The target was Salmolysin, from Eubacteriales.

Target sequence: MQTQVLCESGRRAAAEGGGIQPPPSSIYDMLQLAQRSMTRRAAGRLAACGITPGEYNILRVLRGREKITPANLSEALGYTSSVVSNYLRQLQEKGVVSRRPLRKDRRQRRVDLTIRGSCLGSEAAAAVREAADEALRGIPTGDLEVLFQCLSCLCSRNQAPT

Starting sequence of the 82-residue minibinder: SSAERFRRTRLYKAILEFLKEMLKRAKASGASEEVLEMIREAIEAAKKAKNLDEQYDALGEVFRDNDDLRNQLADFVVALEQ

Here is the predicted structure of the unmutated complex.
Amino acid sequence: MQTQVLCESGRRAAAEGGGIQPPPSSIYDMLQLAQRSMTRRAAGRLAACGITPGEYNILRVLRGREKITPANLSEALGYTSSVVSNYLRQLQEKGVVSRRPLRKDRRQRRVDLTIRGSCLGSEAAAAVREAADEALRGIPTGDLEVLFQCLSCLCSRNQAPT
Amino acid sequence: SSAERFRRTRLYKAILEFLKEMLKRAKASGASEEVLEMIREAIEAAKKAKNLDEQYDALGEVFRDNDDLRNQLADFVVALEQ
Repeated sequence: MQTQVLCESGRRAAAEGGGIQPPPSSIYDMLQLAQRSMTRRAAGRLAACGITPGEYNILRVLRGREKITPANLSEALGYTSSVVSNYLRQLQEKGVVSRRPLRKDRRQRRVDLTIRGSCLGSEAAAAVREAADEALRGIPTGDLEVLFQCLSCLCSRNQAPT
Repeated sequence: SSAERFRRTRLYKAILEFLKEMLKRAKASGASEEVLEMIREAIEAAKKAKNLDEQYDALGEVFRDNDDLRNQLADFVVALEQ
């Protein structure tokens, strides 16, 4: 039904001028429910790695970037500086991250993954991939492609300014 | 003695062999001399380490500014431990 409505109603709505489509508020509600469901599934698998979804989010940003500061993490993840500081302290105690003064501003510290942290990030990424594969099982590939394009559009339009 | 036991482990030997293979591949692909020197430094650090924690700390420091090489090593370690 939803796939049919998207494929057909887009053209039909334009022709009719006030056609049938899911109410935007229903889409908003469903995105929240889907995100919660997928996060809960991922949390179960991440627990086996010894980390929470919040810690995973920190690791995810760090795996592909050099010279990341806590401010960069706050902006990338939408976390307050207090939340980021708490996660970094926990991860540092676990030997996952280390911190070095930033050359330009000694009060700021770059956050680096240790080798153990990089290993944990790799394991966590696999755990999240498995959780996502389970959550999306049974959805046709064409529908997933449409879904990804729609989500990408939403992420681009709502990207916070630097 | 504890260092001698560590250096006889399969994990020590596997990490060292992986780094040597990394150097060989980097040479074959025409990597810059800066990259080649980084990998050589990693090999020496891996040899000197007295235990796994020291080895990981040293390798992390060597690769701190090269995410690609650090992630390649991390992926190998994860595969090896499984």

All structures and effects on binding described here were predicted by computation, and none was measured.

The first step changed binder aspartate 53 to glutamate and leucine 59 to phenylalanine, both in helix 4, and arginine 64 to histidine in the following loop. The modelled interaction got weaker. Neither the starting design nor the variant could be placed reliably on the target, so contacts offered no explanation, and the starting design was kept.

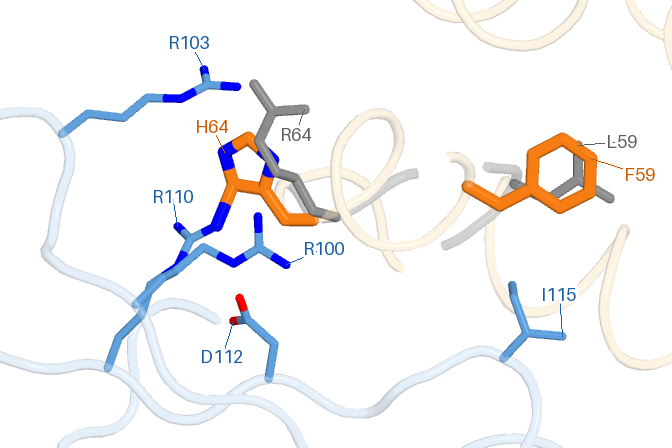
Binder arginine 64 to histidine and leucine 59 to phenylalanine, with old side chains in gray, new ones in orange, and target Arg100, Arg103, Arg110, Asp112 and Ile115 in blue. Each close-up shows one of several predicted models, with close polar atoms joined by dashes; the text follows the consensus of the predictions, so the two can differ.

The next step combined tyrosine 56 to leucine in binder helix 4 with asparagine 71 to aspartate and aspartate 75 to tyrosine in helix 5. This set was predicted to diminish binding and was dropped. The binder's position remained uncertain, and the effect could not be assigned to any one substitution.

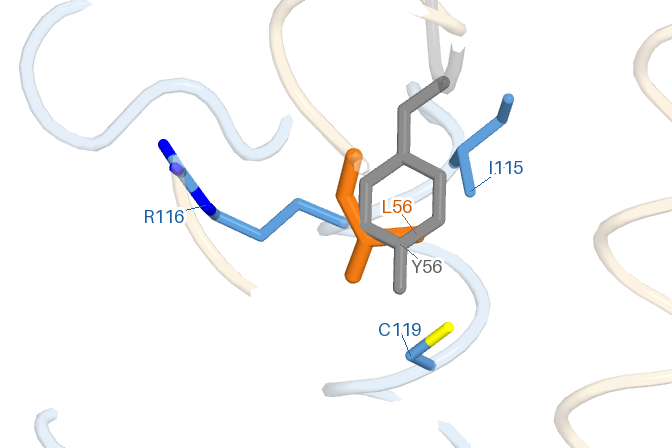
Binder tyrosine 56 to leucine, with target Ile115, Arg116 and Cys119.

Changing valine 78 to arginine in binder helix 5 was predicted to be damaging. A small hydrophobic side chain became long and positively charged, but there was no dependable model of the complex in which to trace the consequences. The valine stayed.

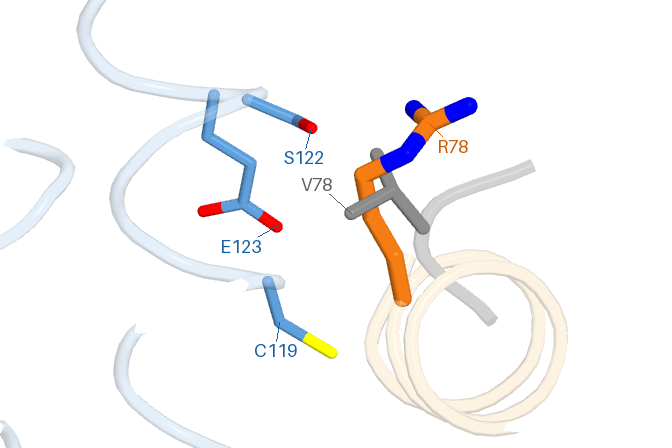
Binder valine 78 to arginine, with target Cys119, Ser122 and Glu123.

With glycine 60 to leucine in binder helix 4, the modelled interaction was weaker than that of the starting design. Leucine generally suits a helix better than glycine, yet the binder still found no well-defined position on the target. The substitution was discarded.

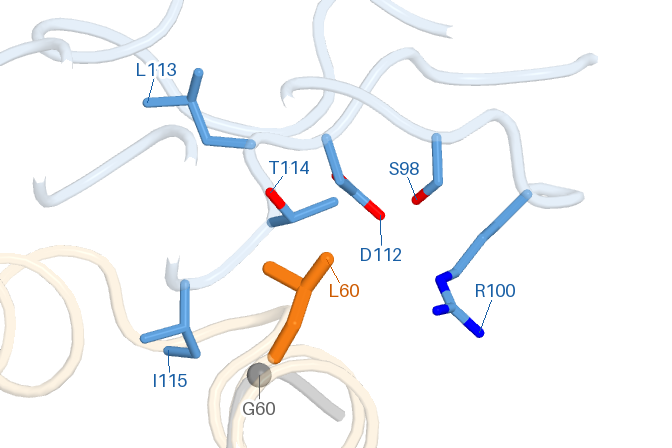
Binder glycine 60 to leucine, with target Arg100, Leu113, Thr114 and Ile115 among the residues drawn.

At the same binder position, glycine 60 to aspartate was predicted to boost binding greatly. The complex now had a well-defined arrangement, in which Asp60 lay against target Thr114 and Ile115 and formed a hydrogen bond to the backbone of Ile115. A carboxylate can accept a hydrogen bond from a backbone amide, whereas glycine has no side chain and that of leucine is nonpolar. This suggested that the gain came from a specific polar anchor more than from added bulk. The Asp60 variant became the best design so far.

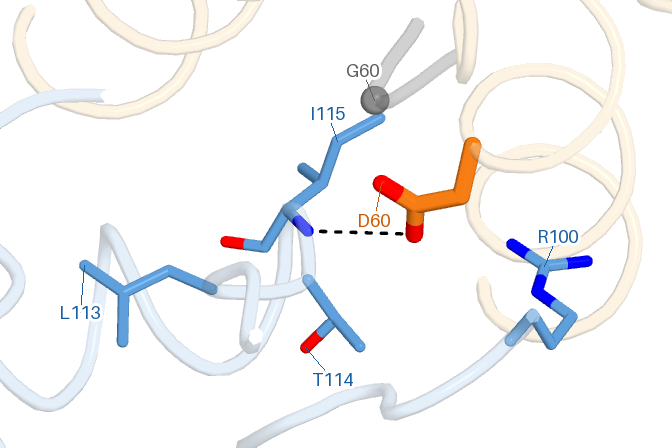
Binder glycine 60 to aspartate, with target Arg100, Leu113, Thr114 and Ile115.

That design then received leucine 59 to aspartate and valine 62 to tryptophan in helix 4, along with glutamate 81 to methionine in helix 5. The modelled interaction got much weaker, and the set was rejected. Binder Leu59 had grazed target Ile115, binder Glu81 had grazed target Cys119, and binder Val62 had made no consistent contact. Afterwards the binder could no longer be placed with confidence. A charge beside the hydrophobic Ile115, or a bulky tryptophan disturbing the binder's fold, might have been responsible, but neither was tested alone.

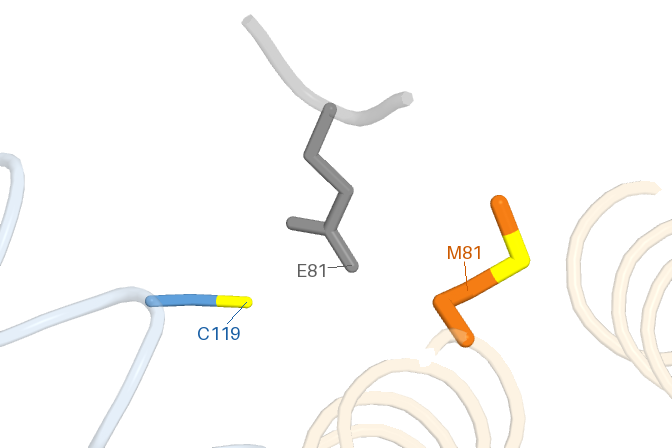
Binder glutamate 81 to methionine, with target Cys119 and the variant superimposed on the earlier design's pose.

The following step changed binder glutamate 34 to alanine in helix 3, tyrosine 56 to isoleucine in helix 4 and arginine 64 to glutamate in the loop. Together they were predicted to be severely damaging. Position 34 had no lasting contact in either form. Binder Tyr56 had rested on target Ile115, and Ile56 also reached target Arg116 and Cys119. Binder Arg64 had sat near the like charges of target Arg100 and Arg103, leaning on the latter and making a backbone hydrogen bond to target Arg110; Glu64 instead made one to Arg100.

The binder as a whole shifted. Its Asp60 gained a hydrogen bond to the backbone of target Arg116 and its Arg70 met target Ile115, but its Asp65 lost both packing and a salt bridge with target Arg103, and its Val77 left Ile115. These losses may have outweighed any relief of charge repulsion. None of the substitutions was kept.

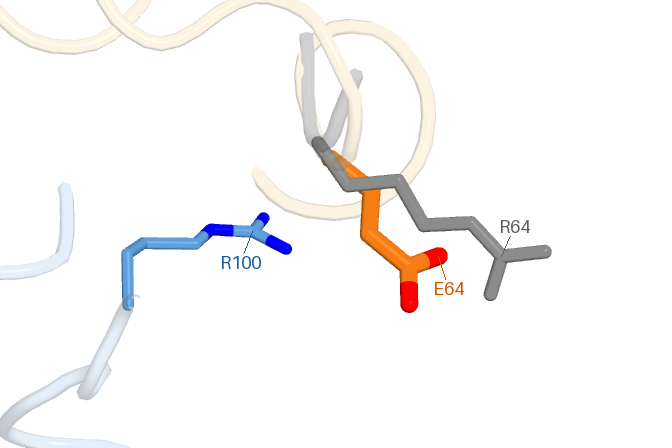
Binder arginine 64 to glutamate, with target Arg100 and the old binder superimposed on the new pose.

On its own, glutamate 61 to alanine in binder helix 4 was predicted to diminish binding. Glu61 had formed a salt bridge with target Arg100, whereas the short, uncharged alanine made no persistent contact. Binder Asp65 also stopped packing against target Arg103. Loss of the charge pair was the simplest explanation, and the glutamate was retained.

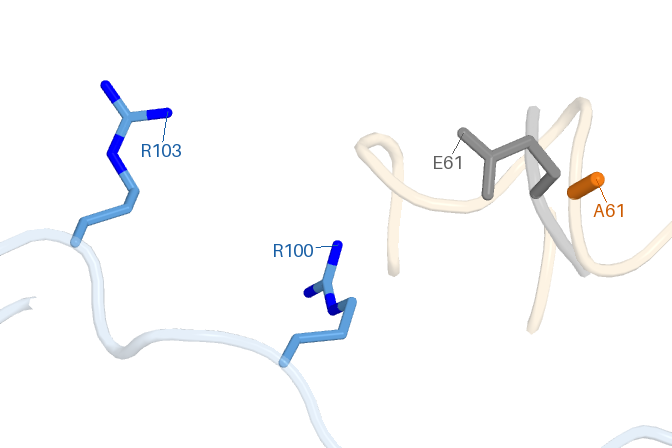
Binder glutamate 61 to alanine, with target Arg100 and Arg103.

When the substitution was instead glutamate 61 to glutamine, the modelled interaction again got weaker. Glutamine has nearly the shape of glutamate but no charge, and it did not hold on to target Arg100. Elsewhere, binder Asn71 gained a hydrogen bond to target Glu66, binder Arg64 moved away from Arg100, and binder Val78 lost its contact with target Cys119. Taken with the alanine result, this implied that the negative charge was what mattered at position 61, and Glu61 stayed.

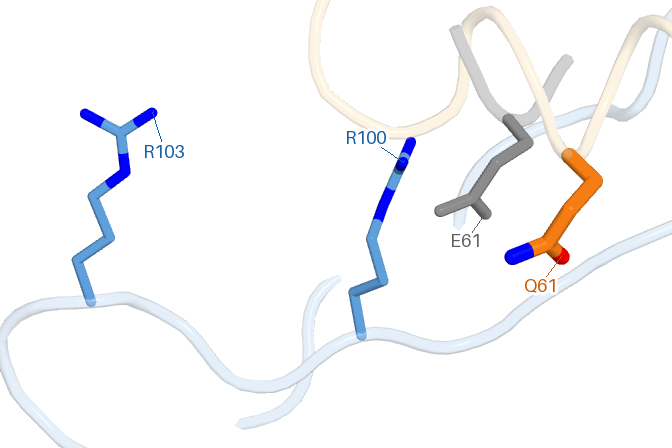
Binder glutamate 61 to glutamine, with target Arg100 and Arg103.

In the binder loop between helices 4 and 5, aspartate 65 to glutamate was predicted to be damaging. Asp65 had lain against target Arg103 and formed a salt bridge with it, while Glu65 only brushed target Arg100. Binder Val78 gained contact with target Ser122, and binder Val77 lost contact with target Ile115. Since the charge was unchanged, the extra methylene group probably fitted the local geometry less well. The variant was set aside.

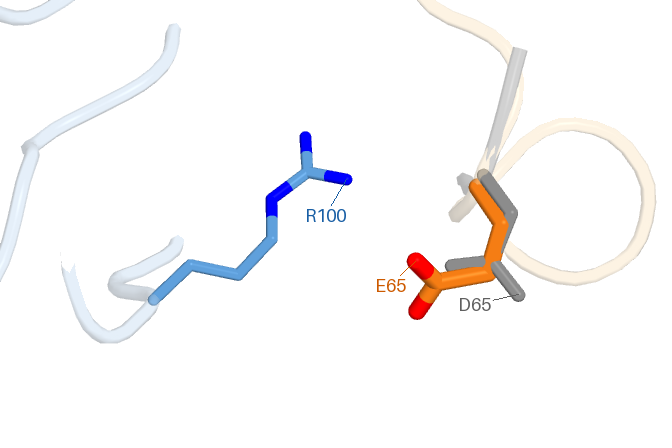
Binder aspartate 65 to glutamate, with target Arg100 and the old binder superimposed on the new pose.

Next came aspartate 53 to tryptophan and aspartate 60 to alanine in binder helix 4, with asparagine 71 to arginine in helix 5. Predicted binding diminished sharply, and the set was dropped. Binder Asp53 had formed a salt bridge with target Arg116, Asp60 had supplied the hydrogen bond to the target backbone, and Asn71 had had no regular partner. The variant had no reliable placement. Removal of Asp60 was a likely cause, given its earlier effect, although the other substitutions could have contributed.

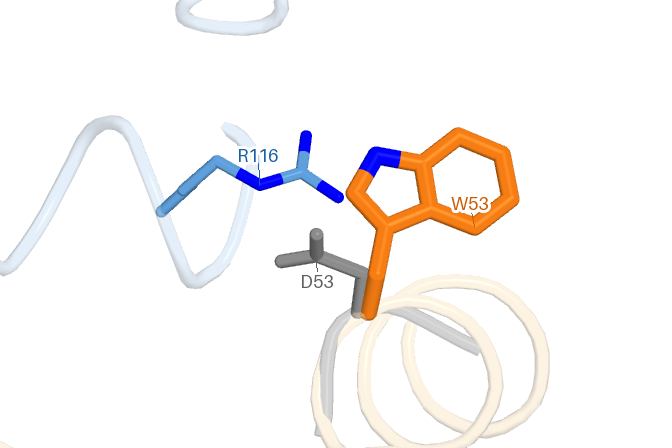
Binder aspartate 53 to tryptophan, with target Arg116 and the variant superimposed on the earlier design's pose.

Another step in the same two binder helices changed aspartate 57 to tyrosine, aspartate 60 to leucine and asparagine 71 to histidine. The modelled interaction became far weaker, and the complex again lost its defined arrangement. Binder Asp57 had also paired with target Arg116, so this set, like the previous one, removed both a salt bridge and the Asp60 hydrogen bond. The result was consistent with a preference for acidic residues on this face of helix 4, without separating their roles. The best design so far was unchanged.

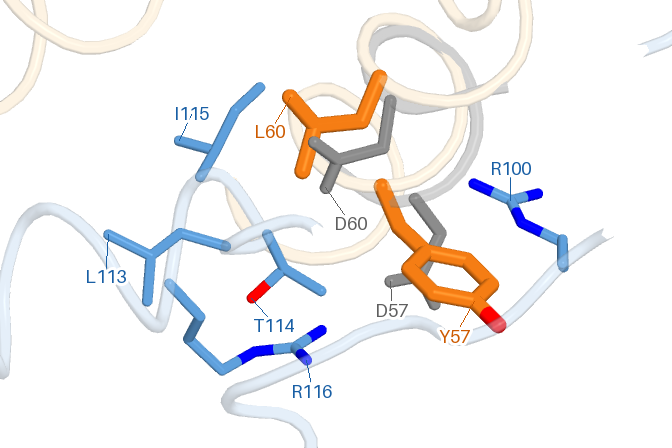
Binder aspartate 57 to tyrosine and aspartate 60 to leucine, with target Arg100, Leu113, Thr114, Ile115 and Arg116 and the variant superimposed on the earlier design's pose.

Leucine 73 to valine, in binder helix 5, was predicted to be advantageous. Both side chains sat against target Ile115, and the differences appeared elsewhere. Target Arg65 gained a packing contact with binder Asn71 and a salt bridge with binder Asp75. Binder Asp67 was no longer close to the like charge of target Glu66, although binder Asp65 lost its salt bridge with target Arg103. The smaller side chain may have let helix 5 settle more favorably while preserving the hydrophobic contact. Val73 was carried forward alongside Asp60.

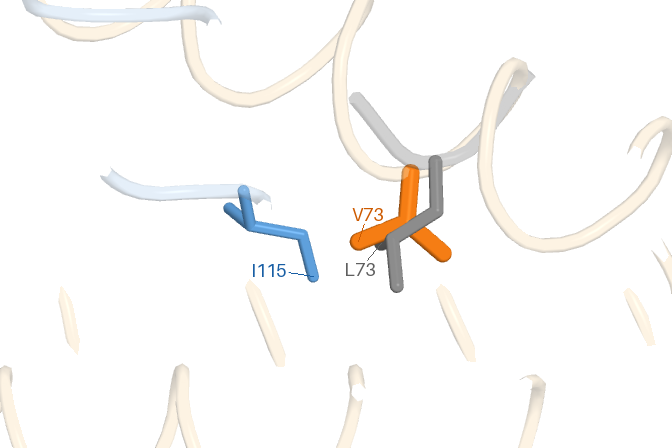
Binder leucine 73 to valine, with target Ile115.

On this background, a step changed binder arginine 64 to alanine in the loop, and arginine 70 to histidine and valine 77 to alanine in helix 5. The modelled interaction got stronger. Binder Arg64 had been resting against target Arg100, whereas Ala64 had no stable contact. Binder Arg70 had formed a salt bridge with target Asp112 but also lay near the positive target Arg110; His70 instead leaned on target Ile115. Binder Val77 had packed against target Ile115 and Cys119, which Ala77 only skimmed.

Binder Glu81 also gained packing against Cys119, while the contacts of binder Asn71 and Asp75 with target Arg65 disappeared. Removing positive charges opposite an arginine-rich surface plausibly helped, but no single substitution could be credited. All three entered the best design so far.

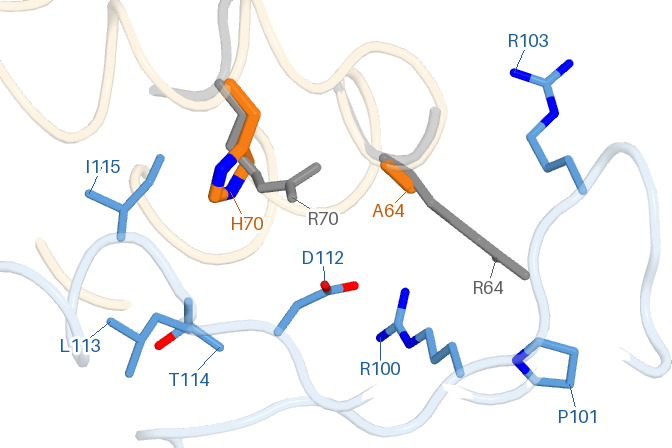
Binder arginine 70 to histidine and arginine 64 to alanine, with target Arg100, Arg103, Asp112 and Ile115 among the residues drawn.

Serine 2 to glycine, in binder helix 1, left predicted binding about the same. Neither residue engaged the target in a sustained way, which fitted the neutral outcome. Binder His70 lost its contact with target Ile115 at no evident cost. The substitution was not adopted.

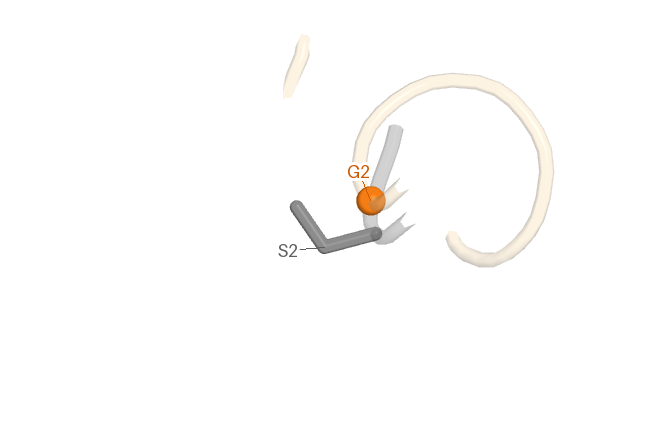
Binder serine 2 to glycine, with no target residue near enough to be drawn.

Changing histidine 70 to lysine in binder helix 5 was predicted to be tolerated, with no clear gain or loss. The histidine's packing against target Ile115 gave way to a hydrogen bond from the lysine to the backbone of target Leu113, and binder Asp65 gained a salt bridge with target Arg100. The exchanged contacts appeared to balance, suggesting that a positive charge at position 70 was not harmful in itself. His70 was retained.

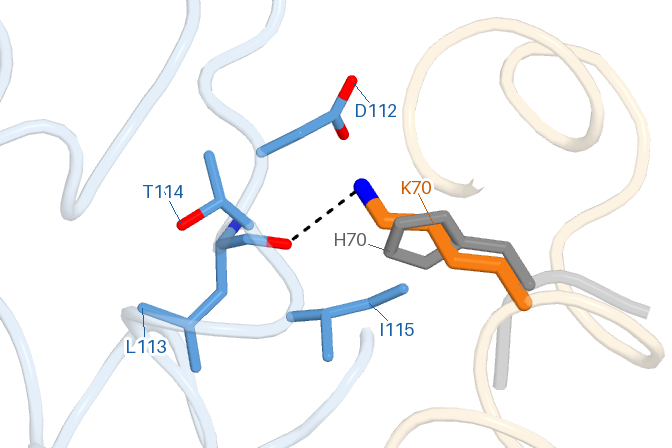
Binder histidine 70 to lysine, with target Asp112, Leu113, Thr114 and Ile115.

The best design overall carried glycine 60 to aspartate, arginine 64 to alanine, arginine 70 to histidine, leucine 73 to valine and valine 77 to alanine. Its modelled interaction was far stronger than that of the starting design, and its interface was predicted with confidence.

Final sequence: SSAERFRRTRLYKAILEFLKEMLKRAKASGASEEVLEMIREAIEAAKKAKNLDEQYDALDEVFADNDDLHNQVADFAVALEQ

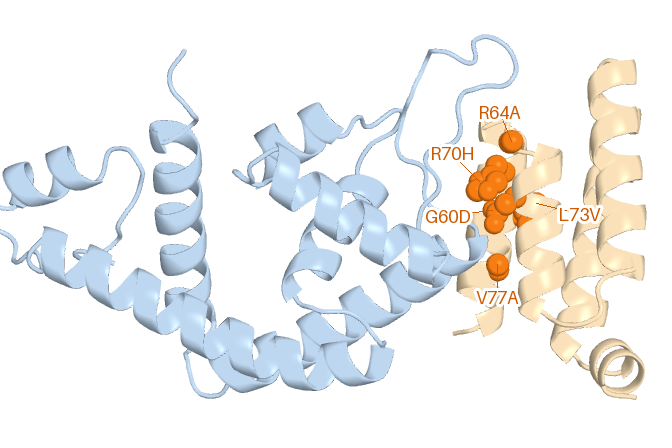
The whole final complex, with the target in pale blue, the binder in pale orange and the side chains that differ from the start as orange spheres.

Taken together, the predictions favored a binder that used helices 4 and 5 to surround target Ile115 and offered acidic side chains to the nearby target arginines. The clearest preference was for aspartate at binder position 60, hydrogen bonded to the backbone of Ile115. Glutamate was favored at position 61, opposite target Arg100, and aspartate at position 65, which in the final complex again formed a salt bridge with target Arg103 and also bonded to its backbone. Binder Asp67 paired with target Arg110, though it was never varied.

The favored packing came largely from aromatic and aliphatic side chains. Binder Tyr56, Leu59, His70 and Val73 gathered around target Ile115, with valine preferred to leucine at position 73 and lysine about as suitable as histidine at position 70. Binder Tyr56, Val78 and Glu81 covered target Cys119, and binder Gln82 added a hydrogen bond to target Ser122.

The predictions argued against glycine or leucine at binder position 60, a neutral residue at 61 and the longer glutamate at 65, as well as arginine at 78, which was tried only in the starting design. Less certainly, because the evidence came from combined substitutions, they also disfavored replacing binder Tyr56, placing a charge at position 59, or removing the aspartates at 53 and 57 that had faced target Arg116.